# Substitutions in a minibinder against an Anaeromyxobacter JAB domain protein

The target was a JAB domain-containing protein from Anaeromyxobacter, and the sequence used may represent one domain of it.

Target sequence: MSVELSYGAPLLARISALCEADPEREVCGFVVRRRGLLEVEPIPNAADRYHAHDPLGFPRTSRDGYLMDPRAHLQLLQALDAEGGEVVAVWHSHVEVGASFSAKDRADALADGVPLLPGAEYLVFGVRGGKVTEARRFRFHGGDFVESPLA

The site comprised target residues Y50, P70, H73, L74, L77, Q78, D81 and D108 in helices, and D54, G57, F58, L67, A111, D112 and V114 to P118 in loops. The starting design, a 75-residue minibinder, faced it mainly through helices 1 and 2.

Starting sequence: MDLSPYERIILQKIKILSKINLSYEKIFKEIKKLFDHKGGKKKYSDEEIKEILEKIEEASKDYKPLSDFIKKLIK

Backbone model:
Amino acid sequence: MSVELSYGAPLLARISALCEADPEREVCGFVVRRRGLLEVEPIPNAADRYHAHDPLGFPRTSRDGYLMDPRAHLQLLQALDAEGGEVVAVWHSHVEVGASFSAKDRADALADGVPLLPGAEYLVFGVRGGKVTEARRFRFHGGDFVESPLA
Amino acid sequence: MDLSPYERIILQKIKILSKINLSYEKIFKEIKKLFDHKGGKKKYSDEEIKEILEKIEEASKDYKPLSDFIKKLIK
């Protein structure tokens, strides 16, 4: 069967390289479409900074969670609005655990049952021993997030 | 302008919510959840939340679509 390759091998390799460049911490970002081209946009993971600020309110560190840096995140979304671009996917890595789409990941993707990024997909890259060992693709369909083939 | 770490999270969330098909009432309820986390020491009234949103609105004046959205959210 033809696997859906909407992202293309070079783009997925780019994300994998970003994940492997920081293999002990979760990394995150977007795939965006600008002027008809898909681009990888890494966003700094601010989890350590927010955890240090308020460990009770932000109990996870970059070792087991991510929090997109709010300034960089807002700047990207506003730039896309100005250019007519769009978010195609959100990606992040998991360190030494599988590439599952957790209950927390689901909750973070919805507001009142509505996708926060309509039409966007979620890509999770599992890093083990410094290497990406799996990558999984999730999209909102029929009222829930369902997995589809990545490659 | 100099938003606190929490205010920056709130602004980011408002930007995301401004793009989806929810009523202002539902969006305000979603924003209120950010004030009720377990690490919080204070329960905020709606008026206190709106005062914080006014500060965030002023900090967003450089991007008028977002500042206008916040004005409507707190009316």

All structures and effects on binding were computed, and none was measured in the laboratory. Each mutant was made from, and compared with, the best design at that point, termed the parent sequence.

## K to H at position 19

Substituting K to H at position 19 sharply decreased predicted affinity. In the parent sequence, this helix 1 lysine formed a salt bridge with target D81, whereas the mutant could not be placed reliably on the target. Histidine, shorter and mostly uncharged, probably could not sustain the pairing. K19 was kept.

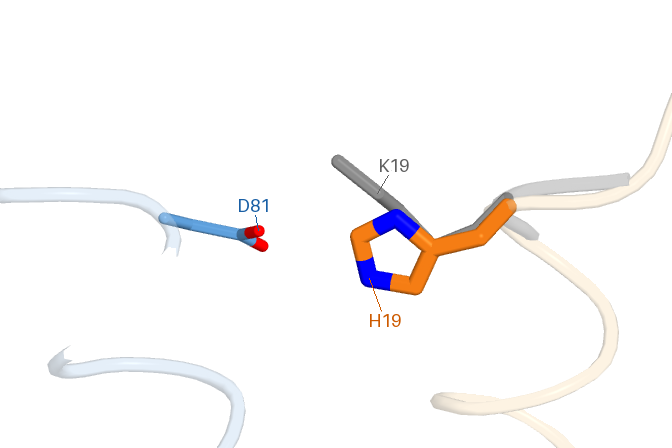
K to H at position 19, overlaid on the parent pose, with the old side chain in gray, the new one in orange and target D81 in blue. In every panel, a dashed line is a polar contact in that particular model; the text follows the consensus of the predictions, so the two can differ.

## Q to S at position 12, K to L at 15, E to T at 30 and G to W at 39

This mutant was a poorer predicted binder and was set aside. In helix 1, S12 lost the hydrogen bond to target H73, and L15 still lay against target L74 and L77 but could not pair with D81. In helix 2, T30 gave up a hydrogen bond to the target D112 backbone. New contacts, from binder W39 to target F58 and binder Y63 to target D81, apparently did not compensate, although no substitution could be blamed individually.

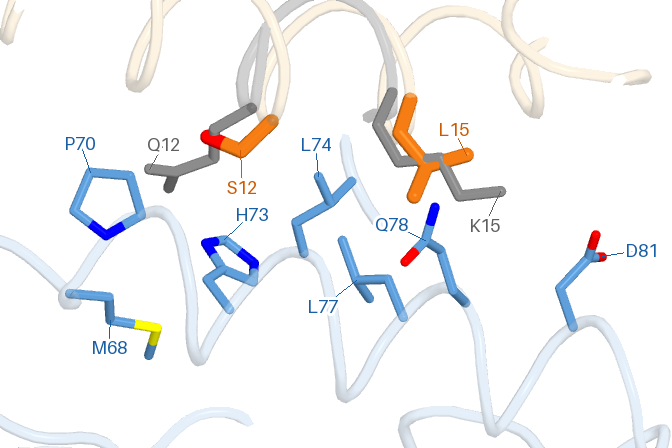
K to L at position 15 and Q to S at position 12, with target P70, H73, L74, L77 and D81.

## I to E at position 16

The modelled interaction became much stronger with I to E at position 16, and this mutant became the parent sequence. Both side chains rested on target L116 from helix 1. Elsewhere, binder Q12, I20 and L22 gained contacts with target L74, V114 and D112, respectively. Glutamate may have suited the partly polar surroundings near target H73 and let the binder settle closer, but its own contacts did not explain the gain.

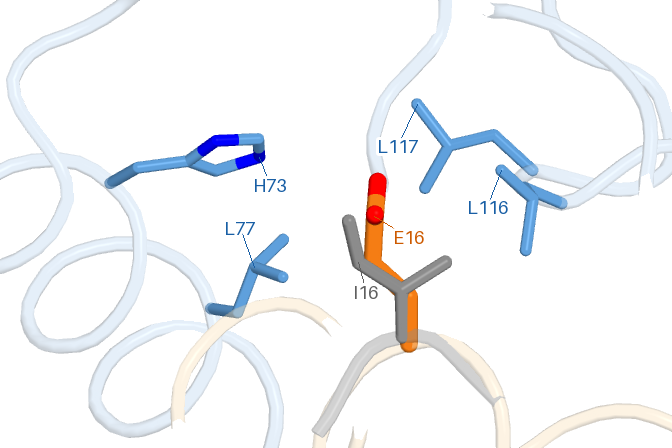
I to E at position 16, with target H73, L77, L116 and L117.

## R to Y at position 8, Q to V at 12, K to A at 15 and Y to N at 63

Together these substitutions left predicted affinity about the same, and none was carried forward. Binder Y8 met target P70 and removed a positive charge near target R71. However, binder V12 lacked the hydrogen bond to target H73, and A15 lost the salt bridge to target D81 along with most of the lysine's packing. Binder loop residue 63 still touched target Q78. Gains and losses may have cancelled.

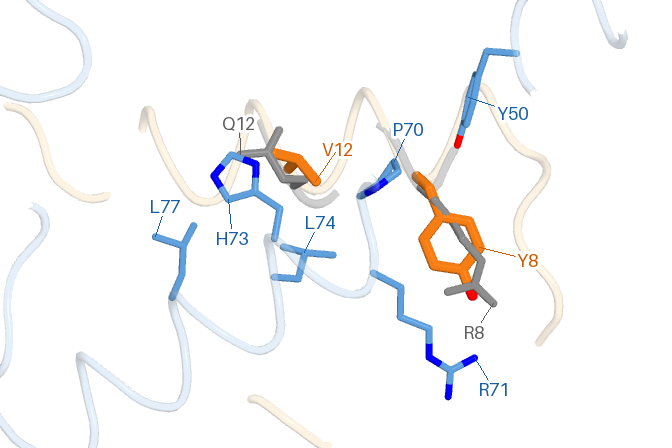
Q to V at position 12 and R to Y at position 8, with target Y50, P70, R71, H73 and L74.

## I to K at position 9, L to A at 11, E to K at 16 and Y to T at 63

The combination gave a far poorer predicted binder, which had no dependable pose and was discarded. In the parent sequence, I9 lay against target Y50, F58 and P70, L11 against L74, E16 against L116, and Y63 against Q78. Placing lysine in a hydrophobic patch, reversing the charge at position 16 and shortening the other side chains could each have contributed.

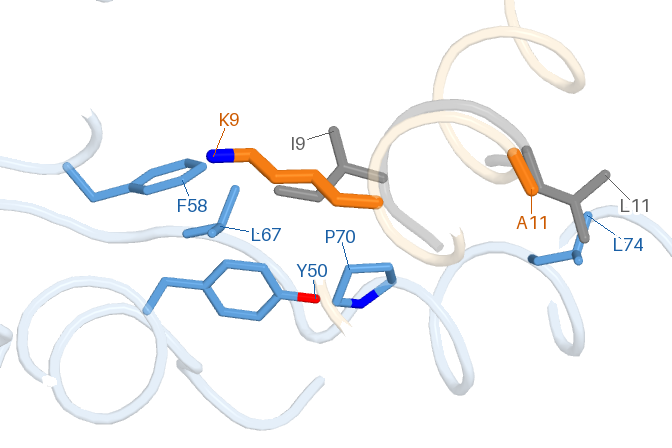
I to K at position 9 and L to A at position 11, overlaid on the parent pose, with target Y50, F58, L67, P70 and L74.

## E to G at position 30

Predicted affinity fell steeply with E to G at position 30, so the glutamate stayed. From helix 2, it had contacted target A111 and D112 and hydrogen-bonded to the D112 backbone. The mutant's position on the target was uncertain. Glycine offers no side chain for packing and tends to destabilize helices, and either property may have mattered.

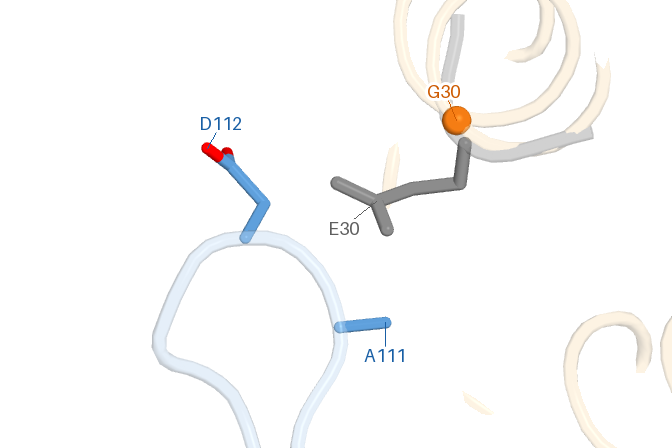
E to G at position 30, overlaid on the parent pose, with target A111 and D112.

## E to W at position 16

With E to W at position 16, the modelled interaction was much weaker, and E16 was retained. The glutamate had lain against target L116, while the mutant yielded no trustworthy complex. Since isoleucine had also done much worse than glutamate, this position appeared to disfavor bulky hydrophobic groups.

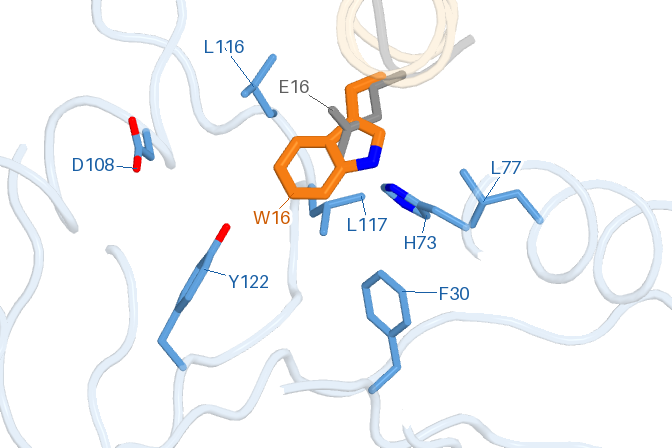
E to W at position 16, with target H73, L77, D108, L116 and L117.

## P to A at position 5, Y to E at 6, E to D at 30 and L to I at 66

A large decrease in predicted affinity followed these substitutions, and they were dropped. Binder P5 had touched target Y50 and H53, with a backbone hydrogen bond to Y50, and binder Y6 had rested on target F58. Binder L66, in helix 4, had only grazed the site. Shortening binder E30 may have cost its hydrogen bond while leaving a negative charge beside target D112. The mutant had no reliable pose, and the causes could not be separated.

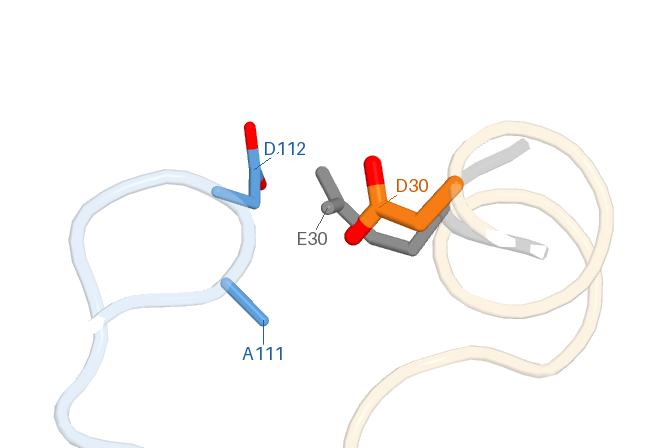
E to D at position 30, overlaid on the parent pose, with target A111 and D112.

## Q to V at position 12

On its own, Q to V at position 12 gave a better predicted binder and entered the parent sequence. Valine stayed against target P70 and H73, though it lost the hydrogen bond to H73 and the contact with L74. Binder R8 gained contact with target P70, while binder I9 and K15 lost theirs with P70 and Q78, respectively. A compact nonpolar group was probably cheaper to bury here than an amide. The substitutions that accompanied V12 earlier had apparently, as a group, offset this benefit.

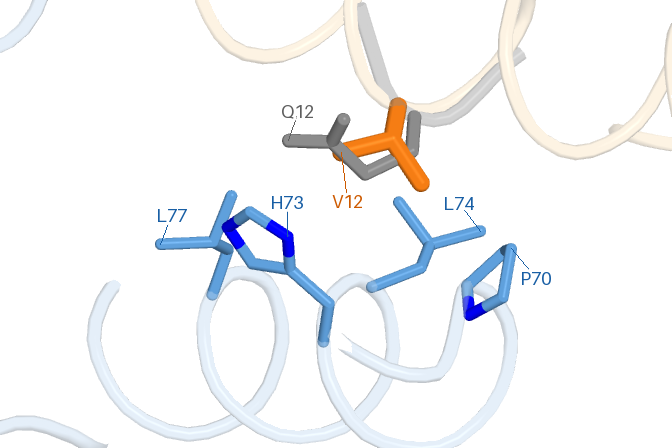
Q to V at position 12, with target P70, H73, L74 and L77.

## K to S at position 13

K to S at position 13 greatly weakened the modelled interaction and was not adopted. The helix 1 lysine had made only marginal contact with target D108 and L116, yet the mutant had no well-defined pose. The contacts did not account for this. Longer-range attraction to target D108, or the lower helix propensity of serine, may have been involved.

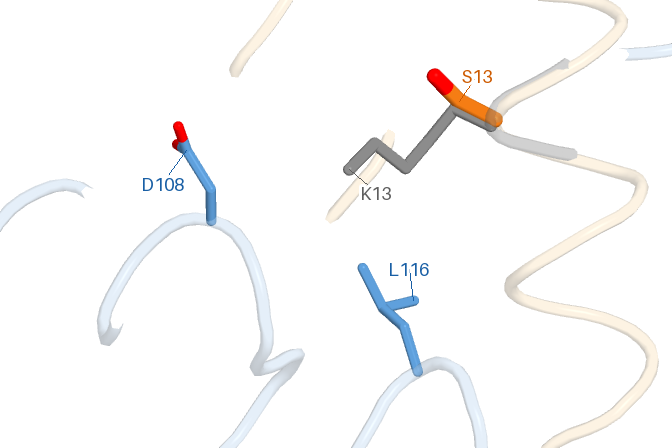
K to S at position 13, overlaid on the parent pose, with target D108 and L116.

## V to N at position 12

Predicted affinity decreased with V to N at position 12, and valine remained. Asparagine formed a hydrogen bond to the backbone of target P70 but lost the packing against H73. As with glutamine, a hydrogen bond here seemed to be worth less than a close nonpolar fit.

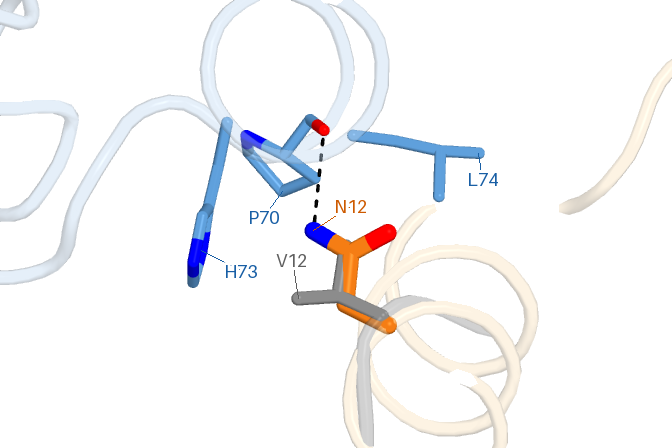
V to N at position 12, with target P70, H73 and L74.

## I to V at position 9

The modelled interaction was essentially unchanged by I to V at position 9, and the parent sequence kept I9. Isoleucine reached target Y50, F58 and L67, whereas valine reached only Y50. A smaller hydrophobic side chain therefore appeared sufficient.

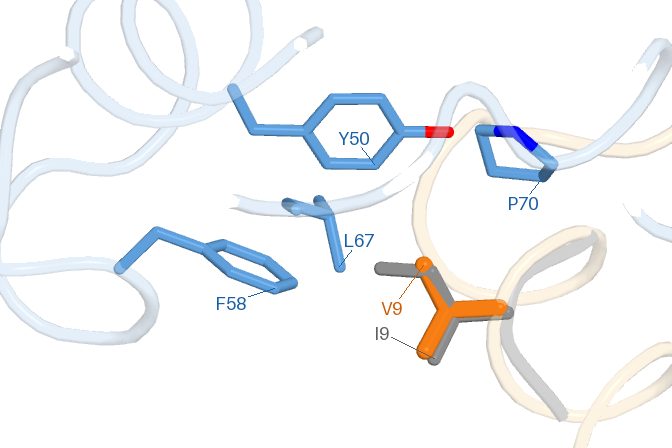
I to V at position 9, with target Y50, F58, L67 and P70.

## Y to R at position 6

Y to R at position 6 produced a comparable predicted binder and was not carried forward. Both residues, near the start of helix 1, lay against target F58. The long arginine side chain could plausibly cover that ring much as tyrosine had.

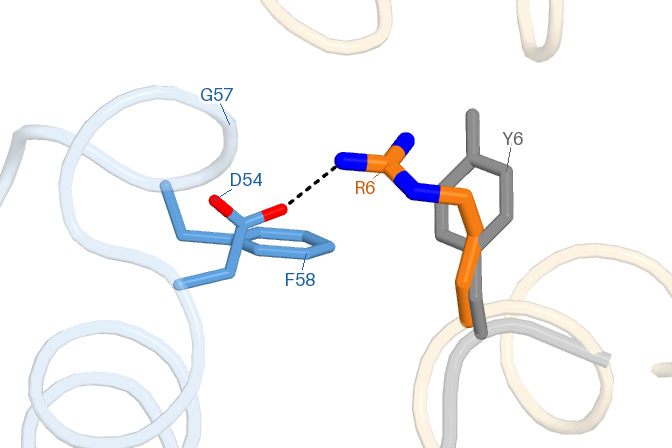
Y to R at position 6, with target D54, G57 and F58.

## R to D at position 8, V to M at 12, I to K at 20 and L to F at 22

The modelled interaction weakened in this mutant, so the parent sequence stood. Binder D8 formed a salt bridge with target R71, and binder M12 extended to target L74 and L77. In the binder loop, K20 hydrogen-bonded to the target P115 backbone but lost the isoleucine's contacts with V114 and P118, while F22 exchanged target D112 for V114. Binder I9, L17 and E30 also lost packing. Disturbed hydrophobic contacts may have outweighed the new polar ones, but no single cause was isolated.

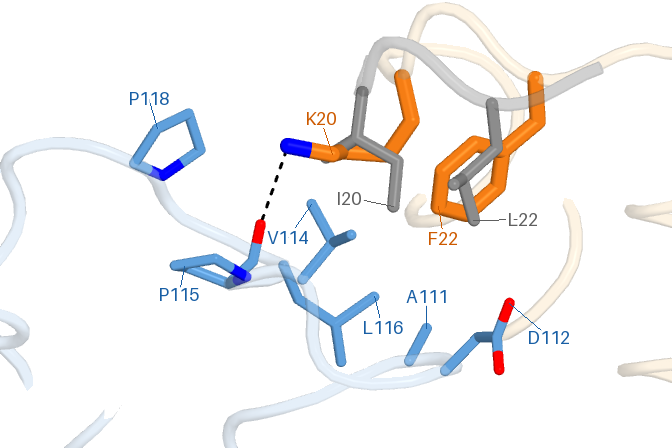
I to K at position 20 and L to F at position 22, with target A111, D112, V114, P115, L116 and P118.

## L to R at position 11

Predicted affinity held steady with L to R at position 11, and leucine was retained. Either side chain contacted target L74 from helix 1, suggesting that the aliphatic part of arginine could stand in for leucine.

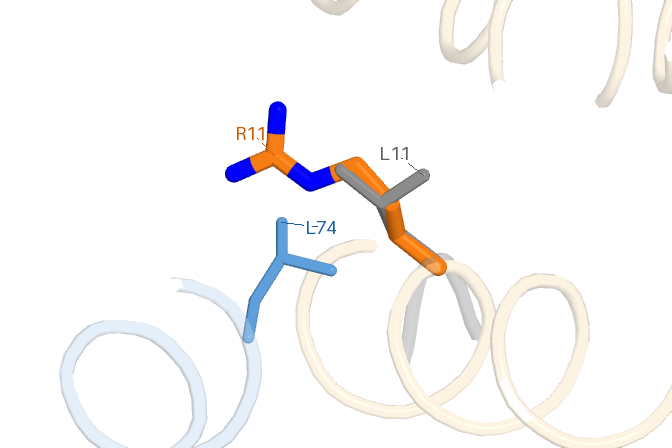
L to R at position 11, with target L74.

## R to Q at position 8, K to Y at 26, E to I at 30 and K to H at 38

These substitutions increased predicted affinity, and all passed into the parent sequence. Binder Q8 hydrogen-bonded to target Y50 and removed the positive charge beside target R71. In helix 2, Y26 traded a salt bridge with target D112 for contact with V114, I30 lay against target A111 and D112 without the glutamate's repelling charge, and H38 reached target F58 as well as G57.

Binder K33 now paired with target D112, and binder E16 gained contact with target L77, although binder L22 lost its contacts with A111 and D112. Relief of like-charge repulsion was a plausible explanation, but the gain could be assigned only to the whole set.

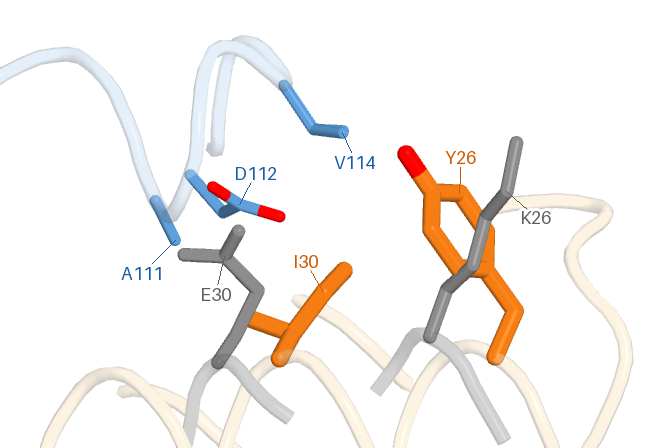
E to I at position 30 and K to Y at position 26, with target A111, D112 and V114.

## K to R at position 33

K to R at position 33 made no appreciable difference to the modelled interaction, and K33 was kept. Both side chains reached from helix 2 to form a salt bridge with target D112, so either positive group seemed adequate.

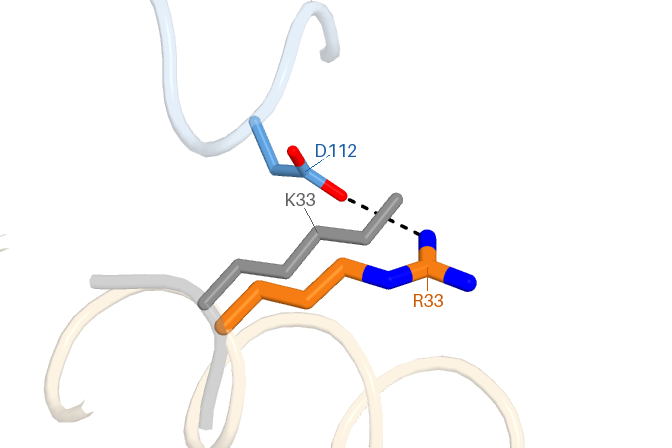
K to R at position 33, with target D112.

## The resulting design

The best design overall carried R to Q at position 8, Q to V at 12, I to E at 16, K to Y at 26, E to I at 30 and K to H at 38. It was a far better predicted binder than the starting design. Its interface was modelled with confidence and included a hydrogen bond from binder E16 to target H73.

Final sequence: MDLSPYEQIILVKIKELSKINLSYEYIFKIIKKLFDHHGGKKKYSDEEIKEILEKIEEASKDYKPLSDFIKKLIK

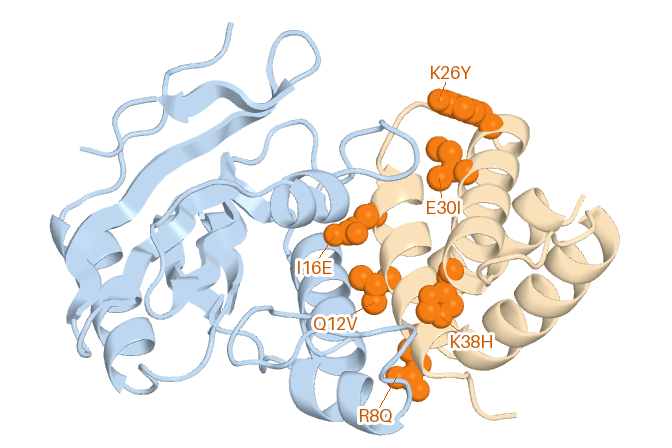
The whole final complex, with the target in pale blue, the binder in pale orange and side chains that differ from the start as orange spheres.

## What the predictions favor for this target

The predictions favored a helix 1 that covered target Y50, F58, P70 and L74 with nonpolar groups: isoleucine or valine at binder position 9, compact valine at 12, and leucine or the long chain of arginine at 11. Further along, they favored charged residues, namely lysine at 13, glutamate at 16 beside target H73, and lysine at 19, which joined binder K15 in pairing with target D81. Binder L17 and I20 covered target L116, with I20 also reaching P118.

On helix 2, the preferred combination placed tyrosine at 26 and isoleucine at 30 against the target loop from A111 to V114, a positive residue at 33 opposite target D112, and histidine at 38 against target G57 and F58.

The predictions argued against bulky hydrophobic residues at binder position 16, amides at 12, serine at 13, histidine at 19 and glycine at 30. They also suggested, less directly, avoiding like charges beside target R71 and D112. Added hydrogen bonds or salt bridges did not reliably raise predicted affinity when nonpolar packing was lost in exchange.